# Side-chain chemistry at a modelled interface with enolase-phosphatase E1

The target is enolase-phosphatase E1 from Picosynechococcus sp., an enzyme of methionine salvage. The site combines short helical stretches with several loops, placing an exposed nonpolar patch among polar and charged residues. The binder is a helical miniprotein of 92 residues. All structures and binding outcomes here are computed, and none has been tested experimentally.

Target sequence: MIQFVLMDIEGTTTSVSFVFDVLFPYFRDNIQSIASRAEEPEIAAILKQVQDLALTETGTSLDQTGAIATLHQWSVEDRKVAPLKAMQGFLWEEGYKNGDFRGHVYPDVLPKLKEWQKEGIQLGIYSSGSVKAQKLLFGYSDYGDLTGYFDYFFDLKVGQKRDVQSYQAIAQAVQLPPEAILFLSDVPAELDAAIQAGYQAWQLVRPGTTASPTHQQVTDFGAITSLH

Starting binder sequence: DEEVFRALRRMARIMNEIRREARGNQAEIDADREQLYKIYYRAIEGESDEEIIESLRQYRRRLRESARRIREFARLYRRVIRLIERLIRYLQ

The two are predicted to dock like this:
């Protein structure tokens, strides 16, 4: 009997196009605005990290303008570095709170979250995005604040999404046997890791997703009927 | 002239089919964009070259199918153009 549903975000609850059409462009369009705000403690701390990383990597001593230009360039290059992620998170948080955009959620998701909550099934998120980013997306979503539906938010601090041990750790954190947990994701390798940990795991086959030959599949959350 | 009205009604039916296919094509284009962005996102997250290659092979197959449907869509326009040409000749 399923007692917990664990969900991915991108390709599962949310279109990946949201990231490329909304989040990444928003950062690039607004990064110059921090120049007049560089004295704010959080911004100053992030700019210091940019300066430190540039010095370590290339020997370059950046001033404030150079640090801001470097953040823009790192976004263009799709760099995975902590100070870029921090500044993206900072600007995206303001964007959400100012109503400059809303977190994309597929329309079939909310009705199913309500159904599972009514059935006493616990809900959680497991995403490569930080817990803070997850709460912003669902707190400022197309359907309003959905954070109250989720009992748990997990990010990569618990482990990588292709690692069996991550799913074992999540099962311990929610205090359930793995067999009582359903994992929803579009990514076959993640489903494989969850299955190896003892979970039930189904693939979401949204438009643009290649159906796995080996996994149970649904096209949307409305297609998930009884979990009994 | 009944021939004129018959030809115009046939053109109208094909134009209605074109409108329906345009909606389907738009949805397919949106899905094709989503698939590319999923490949791109996984590459940013550090997916292996071998996994990216396999994803690109699957994407290539999908795009070939999409291209085939676009060619069929273009054929509908050519059918209406041919009907117009025949009707013009009939009226001259």
């Amino acid at each position: 009997m399923i007692q917990f549903v664990l969900m991915d975000i991108e390709g599962t609850t949310t279109s990946v196009s949201f990231v490329f059409d909304v989040l990444f462009p928003y950062f690039r369009d607004n990064i110059q605005s921090i120049a007049s705000r560089a004295e704010e403690p959080e911004i100053a701390a992030i700019l210091k990290q940019v300066q430190d990383l540039a010095l370590t990597e290339t020997g370059t001593s950046l001033d404030q303008t150079g640090a801001i230009a470097t953040l823009h360039q790192w976004s263009v290059e799709d760099r995975k570095v902590a100070p870029l992620k921090a500044m993206q998170g900072f600007l995206w948080e303001e964007g959400y709170k100012n109503g400059d955009f809303r977190g994309h959620v597929y329309p079939d998701v909310l009705p199913k979250l309500k159904e599972w909550q009514k059935e006493g099934i616990q809900l959680g998120i497991y995403s490569s995005g930080s817990v803070k980013a997850q709460k912003l997306l669902f707190g400022y979503s197309d359907y309003g604040d959905l954070t109250g539906y989720f009992d748990y938010f997990f990010d990569l601090k618990v482990g990588q999404k292709r690692d069996v041990q991550s799913y074992q750790a999540i099962a311990q954190a929610v205090q359930l046997p793995p067999e009582a947990i359903l994992f929803l994701s579009d990514v076959p390798a993640e489903l494989d890791a969850a299955i190896q940990a003892g979970y039930q795991a189904w693939q979401l086959v949204r438009p643009g997703t290649t159906a796995s030959p080996t996994h149970q599949q649904v096209t949307d959350f409305g297609a998930i009927t009884s979990l009994h | 002239d009944e021939e004129v009205f018959r030809a115009l009604r046939r053109m109208a039916r094909i134009m209605n089919e074109i409108r329906r296919e345009a909606r389907g094509n738009q949805a397919e284009i949106d899905a094709d964009r989503e698939q590319l962005y999923k490949i791109y996102y996984r590459a940013i997250e550090g997916e292996s070259d071998e996994e990216i290659i396999e994803s690109l092979r699957q994407y290539r197959r999908r795009l070939r199918e999409s291209a085939r449907r676009i060619r069929e869509f273009a054929r509908l326009y050519r059918r209406v153009i041919r009907l117009i040409e025949r009707l013009i000749r009939y009226l001259q």

The binder's second helix lies along the site, with Y37, Y40, Y41 and I44 gathered around target F20. Each variant is compared with its parent, the best design up to that point. Substituted positions always belong to the binder.

## Helix 2 and the surrounding charges

The first variant changes E to A at position 34 and K to I at position 38. E34 hydrogen-bonds to target S15, S17 and the backbone of V16 and S17. K38 rests on target V16, forms a salt bridge with D186 and hydrogen-bonds to T209. Predicted affinity increases greatly, and this variant becomes the parent. A34 only grazes target P207 and G208, while I38 packs against V16 and G208. On helix 1, binder R9 gains a salt bridge to target D78 and a hydrogen bond to the V76 backbone. Isoleucine plausibly suits the surface beside V16 better than a partly buried charge, although neither substitution is tested alone.

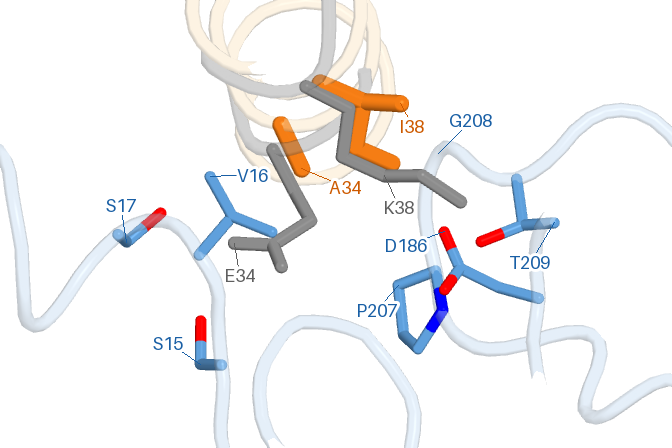
K to I at position 38 and E to A at position 34, with old side chains in gray, new ones in orange and target residues, including V16, D186 and G208, in blue. The close-ups each come from a single predicted structure, whose polar contacts are dashed; the discussion ignores those that don't recur across predictions.

The next variant combines R to N at position 9, E to Q at position 47 and E to K at position 51. R9 holds target V76 and D78, and both glutamates pair with target R162. It ranks lower than the parent. N9 still hydrogen-bonds to D78, but Q47 hardly reaches R162 and K51 has no stable partner. The binder shifts, gaining some peripheral contacts while Y41 and I44 leave target F20. Removing complementary charges at both edges probably loosens the central packing.

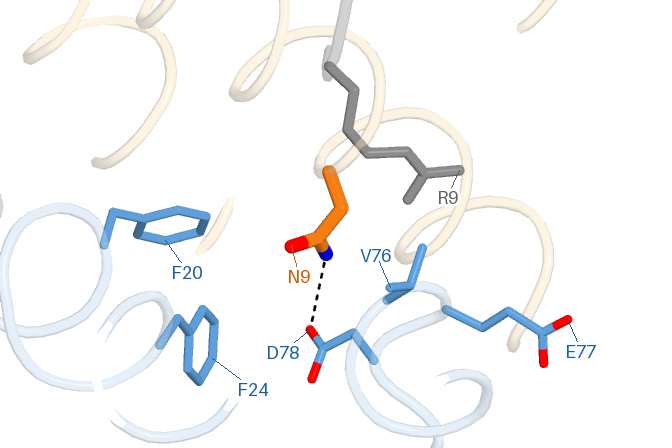
R to N at position 9, near target V76, E77 and D78.

Another variant carries R to T at position 33, E to D at position 45 and E to Y at position 51. In the parent, these residues form a salt bridge with target D21, a hydrogen bond with S128 and a salt bridge with R162, respectively. It scores far below the parent. T33 loses contact, D45 makes a backbone hydrogen bond with target R162, and Y51 merely brushes P188. Binder R19 and Y37 pick up D21, but I44 leaves target F20 and F24. The new polar contacts apparently cannot replace the lost pairings and packing.

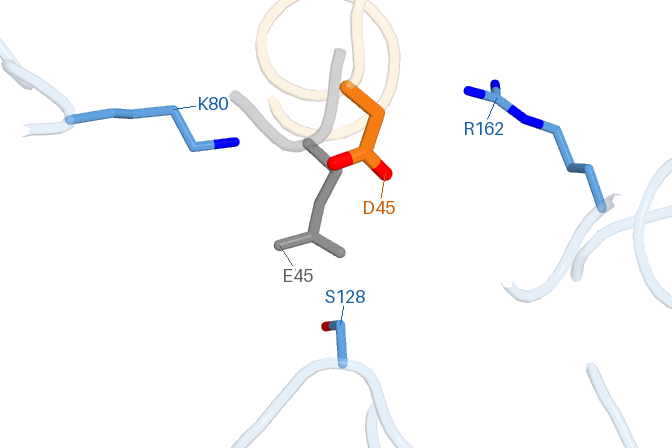
E to D at position 45, with target K80, S128 and R162.

A to E at position 34 is then paired with L to V at position 36. A34 lies lightly against target P207 and G208, and L36 has no persistent target contact. By the model, this variant is much less likely to bind. E34 recovers its hydrogen bonds to target V16 and S17, and V36 remains out of contact. Binder R9, however, lets go of target V76 and D78, which may outweigh the local gain.

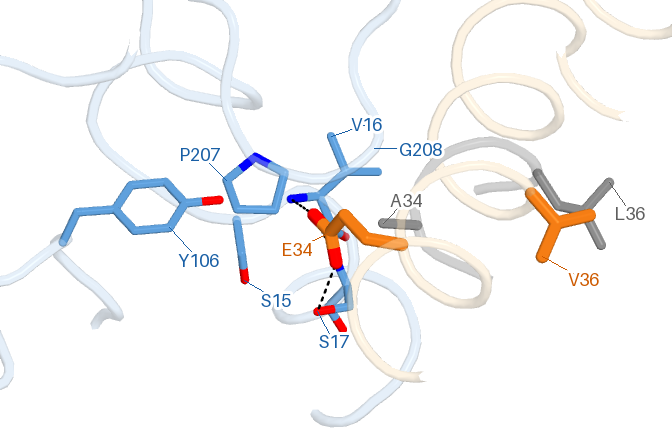
A to E at position 34 and L to V at position 36, with target S15, V16, S17 and P207.

The following substitutions are R to D at position 9, R to K at position 42 and E to K at position 45. The original residues engage target V76 and D78, D186, and S128, respectively. Predicted affinity falls sharply. K45 finds a salt bridge with target E190, but D9 and K42 make no lasting contact. Aspartate at position 9 is likely repelled by D78, and lysine, though positive, lacks the reach and broad hydrogen-bonding group that arginine offers D186.

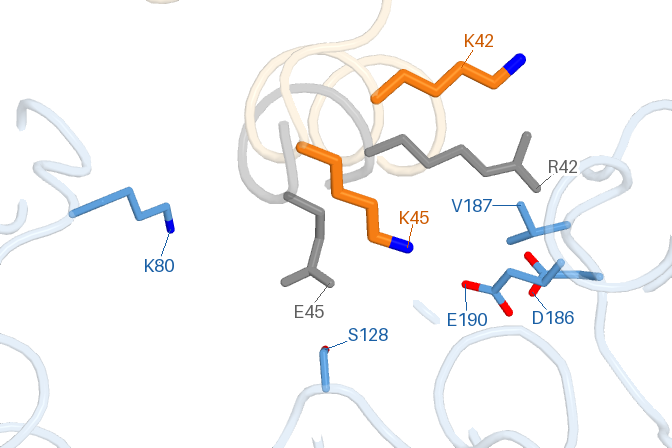
E to K at position 45 and R to K at position 42, with target S128, D186 and E190.

## The face around target F20

One variant joins L to A at position 36, which has no steady partner, with Y to R at position 40. Y40 packs against target F20 and D78 and hydrogen-bonds to D78. The variant ranks much worse. A36 stays out of contact, while R40 retains F20 and forms a salt bridge with D78. Binder R9 loses its hold on target V76 and D78, suggesting that the two arginines compete for one carboxylate.

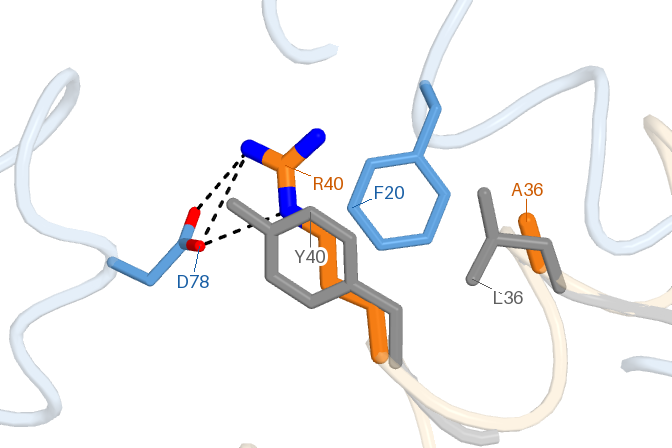
Y to R at position 40 and L to A at position 36, with target F20 and D78.

I to V at position 14 accompanies A to E at position 34 in the next variant. I14 has no regular target contact, and A34 just reaches target P207 and G208. This design scores well below the parent. V14 makes no contact either, and E34 hydrogen-bonds to target V16 and S17 and packs on P207. Binder R9 again disengages and I44 leaves target F24, so a small change in how the helices sit may be responsible.

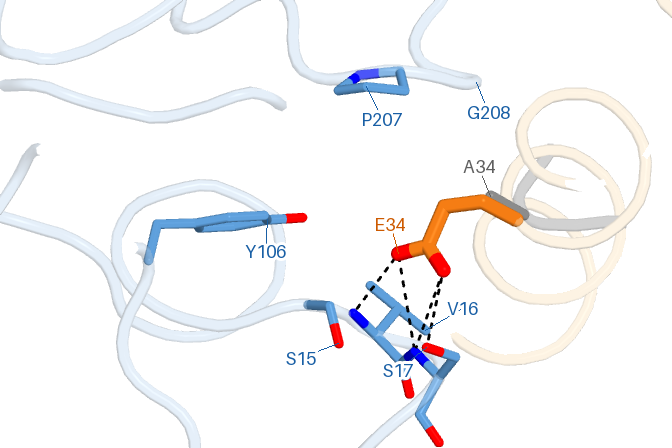
A to E at position 34, between target S15 to S17 and P207 and G208.

A to E at position 34, beside target P207 and G208, is also combined with I to M at position 44. I44 packs against target F20, F24 and D78. Predicted affinity decreases markedly. M44 keeps those partners and adds a backbone hydrogen bond with target K80, and E34 makes its usual hydrogen bonds. Yet binder R9 detaches and Y41 loses target V19. Because the R9 loss recurs with E34 in other variants, methionine cannot be singled out as the cause.

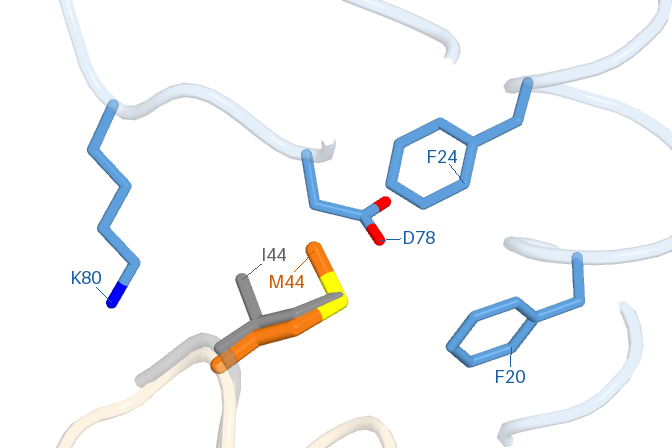
I to M at position 44, with target F20, F24, D78 and K80.

Adjacent residues change together in Y to R at position 40, Y to F at position 41 and R to K at position 42. Y40 contacts target F20 and D78, and R42 pairs with D186. Y41 packs against target E10, V16, V19 and F20 and hydrogen-bonds to E10. The variant ranks far lower, and the model cannot place it reliably. Phenylalanine lacks the hydroxyl that could bond to E10, but both other substitutions appear in earlier low-ranking variants, so its share is unknown.

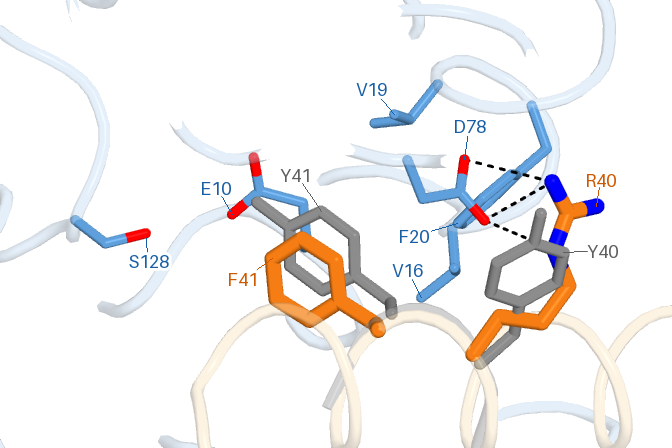
Y to F at position 41 and Y to R at position 40, with target E10, V16, V19, F20 and D78.

Y to N at position 41 comes with E to W at position 45, replacing the ring that spans target E10, V16, V19 and F20 and the glutamate bonded to S128. This variant is far less likely to bind, by the model, and its orientation is uncertain. Asparagine is probably too small and polar to cover the patch, while tryptophan may crowd the S128 loop.

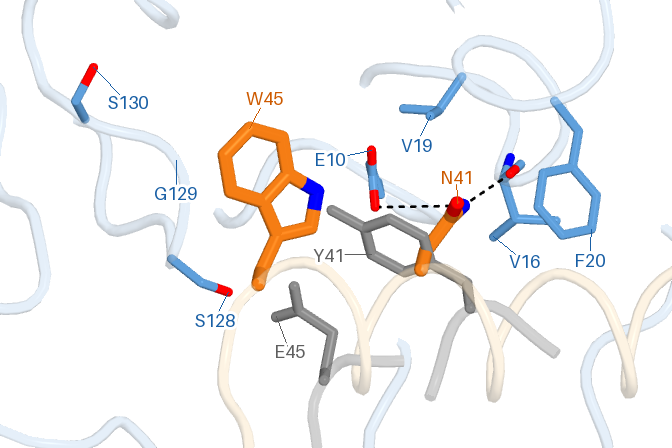
Y to N at position 41 and E to W at position 45, with target E10, V16, F20 and S128.

## The polar rim and the neighbouring helices

R to L at position 42 and E to V at position 45 replace the partners of target D186 and S128. The design scores far below the parent, with no dependable binding arrangement. Neither new side chain can form hydrogen bonds, so these polar target groups would probably be covered without compensation.

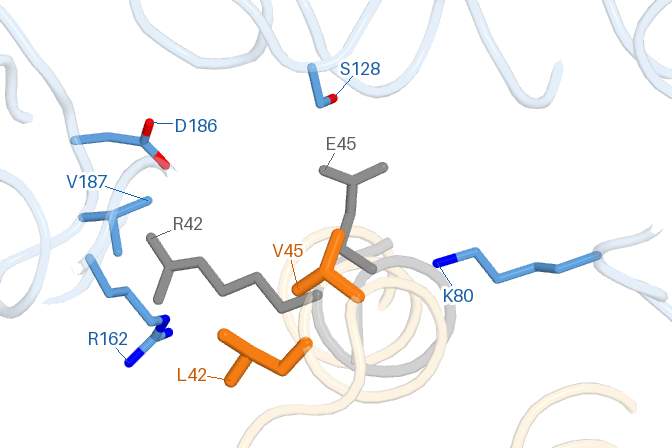
R to L at position 42 and E to V at position 45, overlaid on the parent's pose near target S128 and D186.

The next variant contains E to R at position 17, A to E at position 34 and L to V at position 36. Binder E17 and L36 have no steady target contact, and A34 skims target P207 and G208. It ranks higher and becomes the new parent. E34 hydrogen-bonds to target V16 and S17 and packs against S17 and P207, and this time binder R9 keeps V76 and D78.

Only position 17 distinguishes this design from the earlier E34 and V36 variant, so the arginine makes the difference in this background. Binder R17 has no stable target partner, and its contacts do not explain the effect. It may influence the seating of helix 1, or improve the overall charge match with an acidic site.

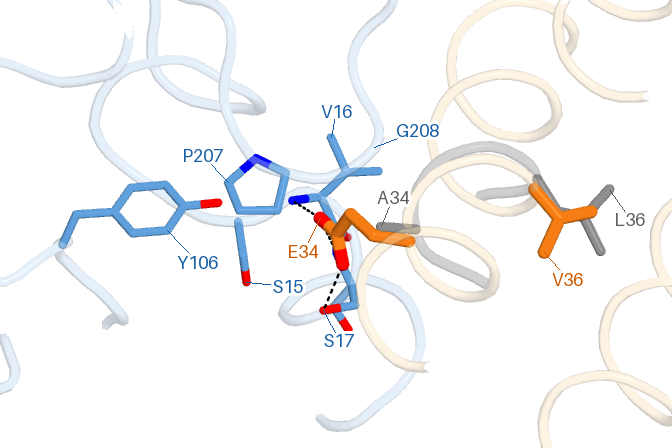
A to E at position 34 and L to V at position 36, with target V16, S17, P207 and G208.

On this parent, I to V at position 14, away from the target, is combined with Y to R at position 40, whose ring lies against target F20 and D78. Predicted affinity drops steeply. V14 remains out of contact. R40 again packs on F20 and pairs with D78, while binder R9 loses its salt bridge and F5 its packing there. Competition for D78 is once more a plausible explanation.

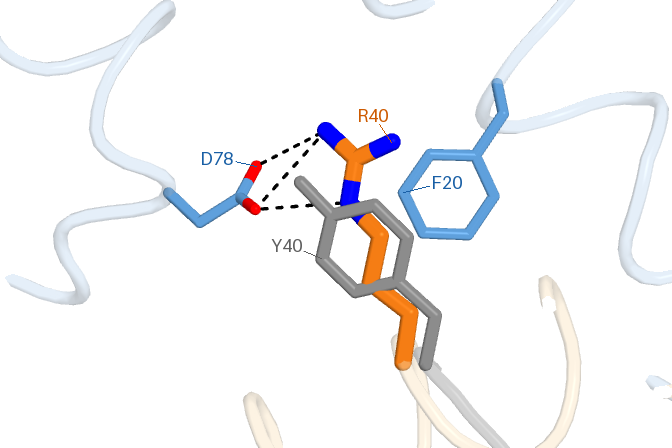
Y to R at position 40, against target F20 and D78.

Another variant introduces R to Q at position 9, E to K at position 34 and Y to Q at position 40. R9 and Y40 share target D78, and E34 hydrogen-bonds to target V16 and S17. It ranks much lower, and no convincing complex emerges. The glutamines remove a charge and a ring from around D78, and lysine cannot accept hydrogen bonds from backbone amides. Any of these changes could contribute.

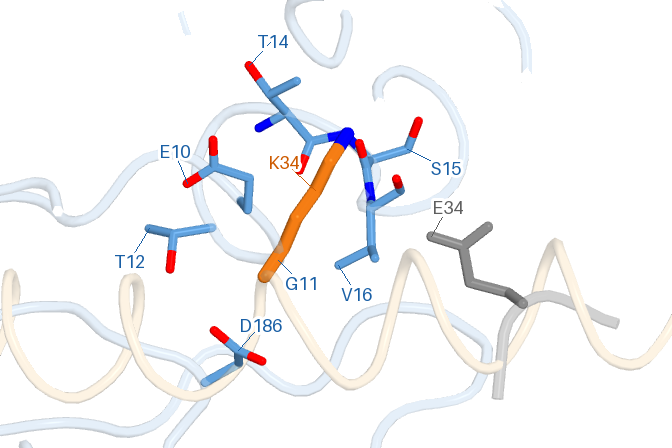
E to K at position 34, laid onto the parent's pose near target S15, V16 and D186.

R to D at position 33 and E to K at position 51 reverse the charges that pair with target D21 and R162. By the model, binding becomes much less likely, and the placement is unresolved. In the parent's orientation each new residue would face a like charge, making repulsion the probable cause.

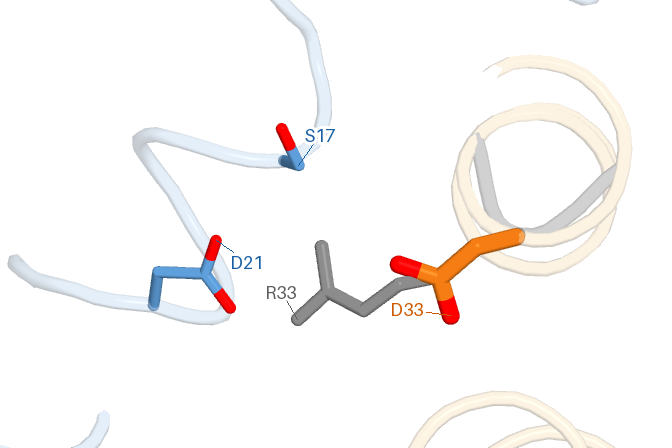
R to D at position 33, superimposed on the parent's pose beside target S17 and D21.

Y to L at position 41 is paired with I to V at position 44. Y41 covers target E10, V16, V19 and F20, and I44 rests on F20 and D78. The variant ranks far worse and has no well-defined position on the target. Both replacements are nonpolar but smaller, which suggests that this patch needs side-chain volume and shape as well as hydrophobicity.

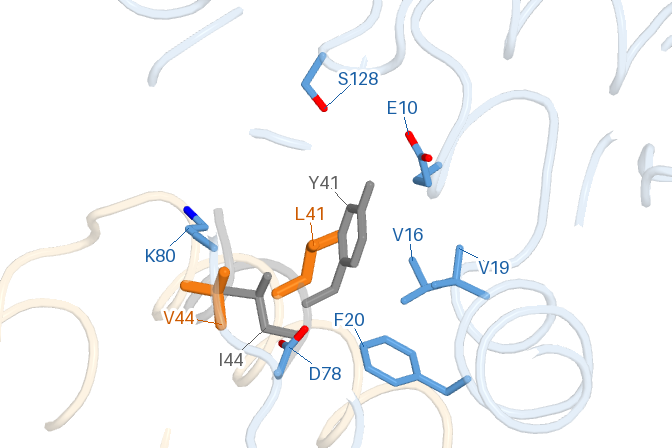
Y to L at position 41 and I to V at position 44, with target V16, V19, F20 and D78.

## What the target asks of a binder

The best design differs from the start by E to R at position 17, L to V at position 36 and K to I at position 38. It ranks far above the start, and its interface is predicted with confidence.

Final binder sequence: DEEVFRALRRMARIMNRIRREARGNQAEIDADREQVYIIYYRAIEGESDEEIIESLRQYRRRLRESARRIREFARLYRRVIRLIERLIRYLQ

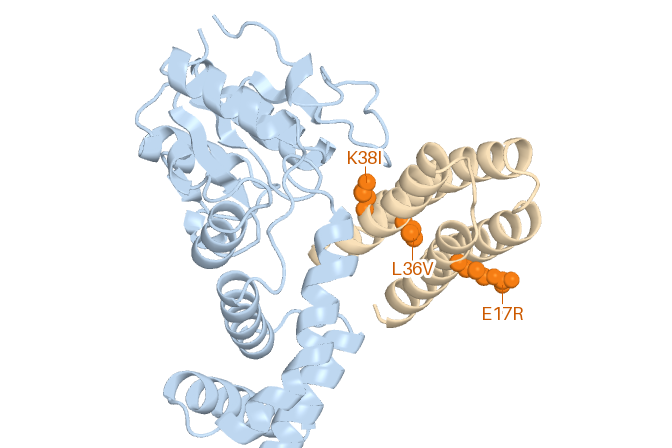
The final complex, with the target in pale blue, the binder in pale orange and side chains that differ from the start as orange spheres.

The predictions favor a substantial nonpolar face on helix 2. Binder Y37, Y40, Y41 and I44 surround target F20, with Y41 extending over V16 and V19, and I38 packs against target V16, G208 and T209. Around this face they favor complementary charges: binder R9 with target D78, R33 with D21, R42 with D186, and E47 and E51 with R162. Hydrogen bonds run from binder Y40 to target D78, E45 to S128, and Q35 and Q58 to T210. Position 34 depends on context, as alanine is accommodated, whereas glutamate improves on that design only in the variant that also carries R17.

Because the substitutions come in groups, most individual preferences remain inferences. The predictions weigh against shrinking the residues at positions 41 and 44, neutralizing or reversing the rim charges, making positions 42 and 45 nonpolar, and placing an arginine at position 40, where it may displace R9 from target D78.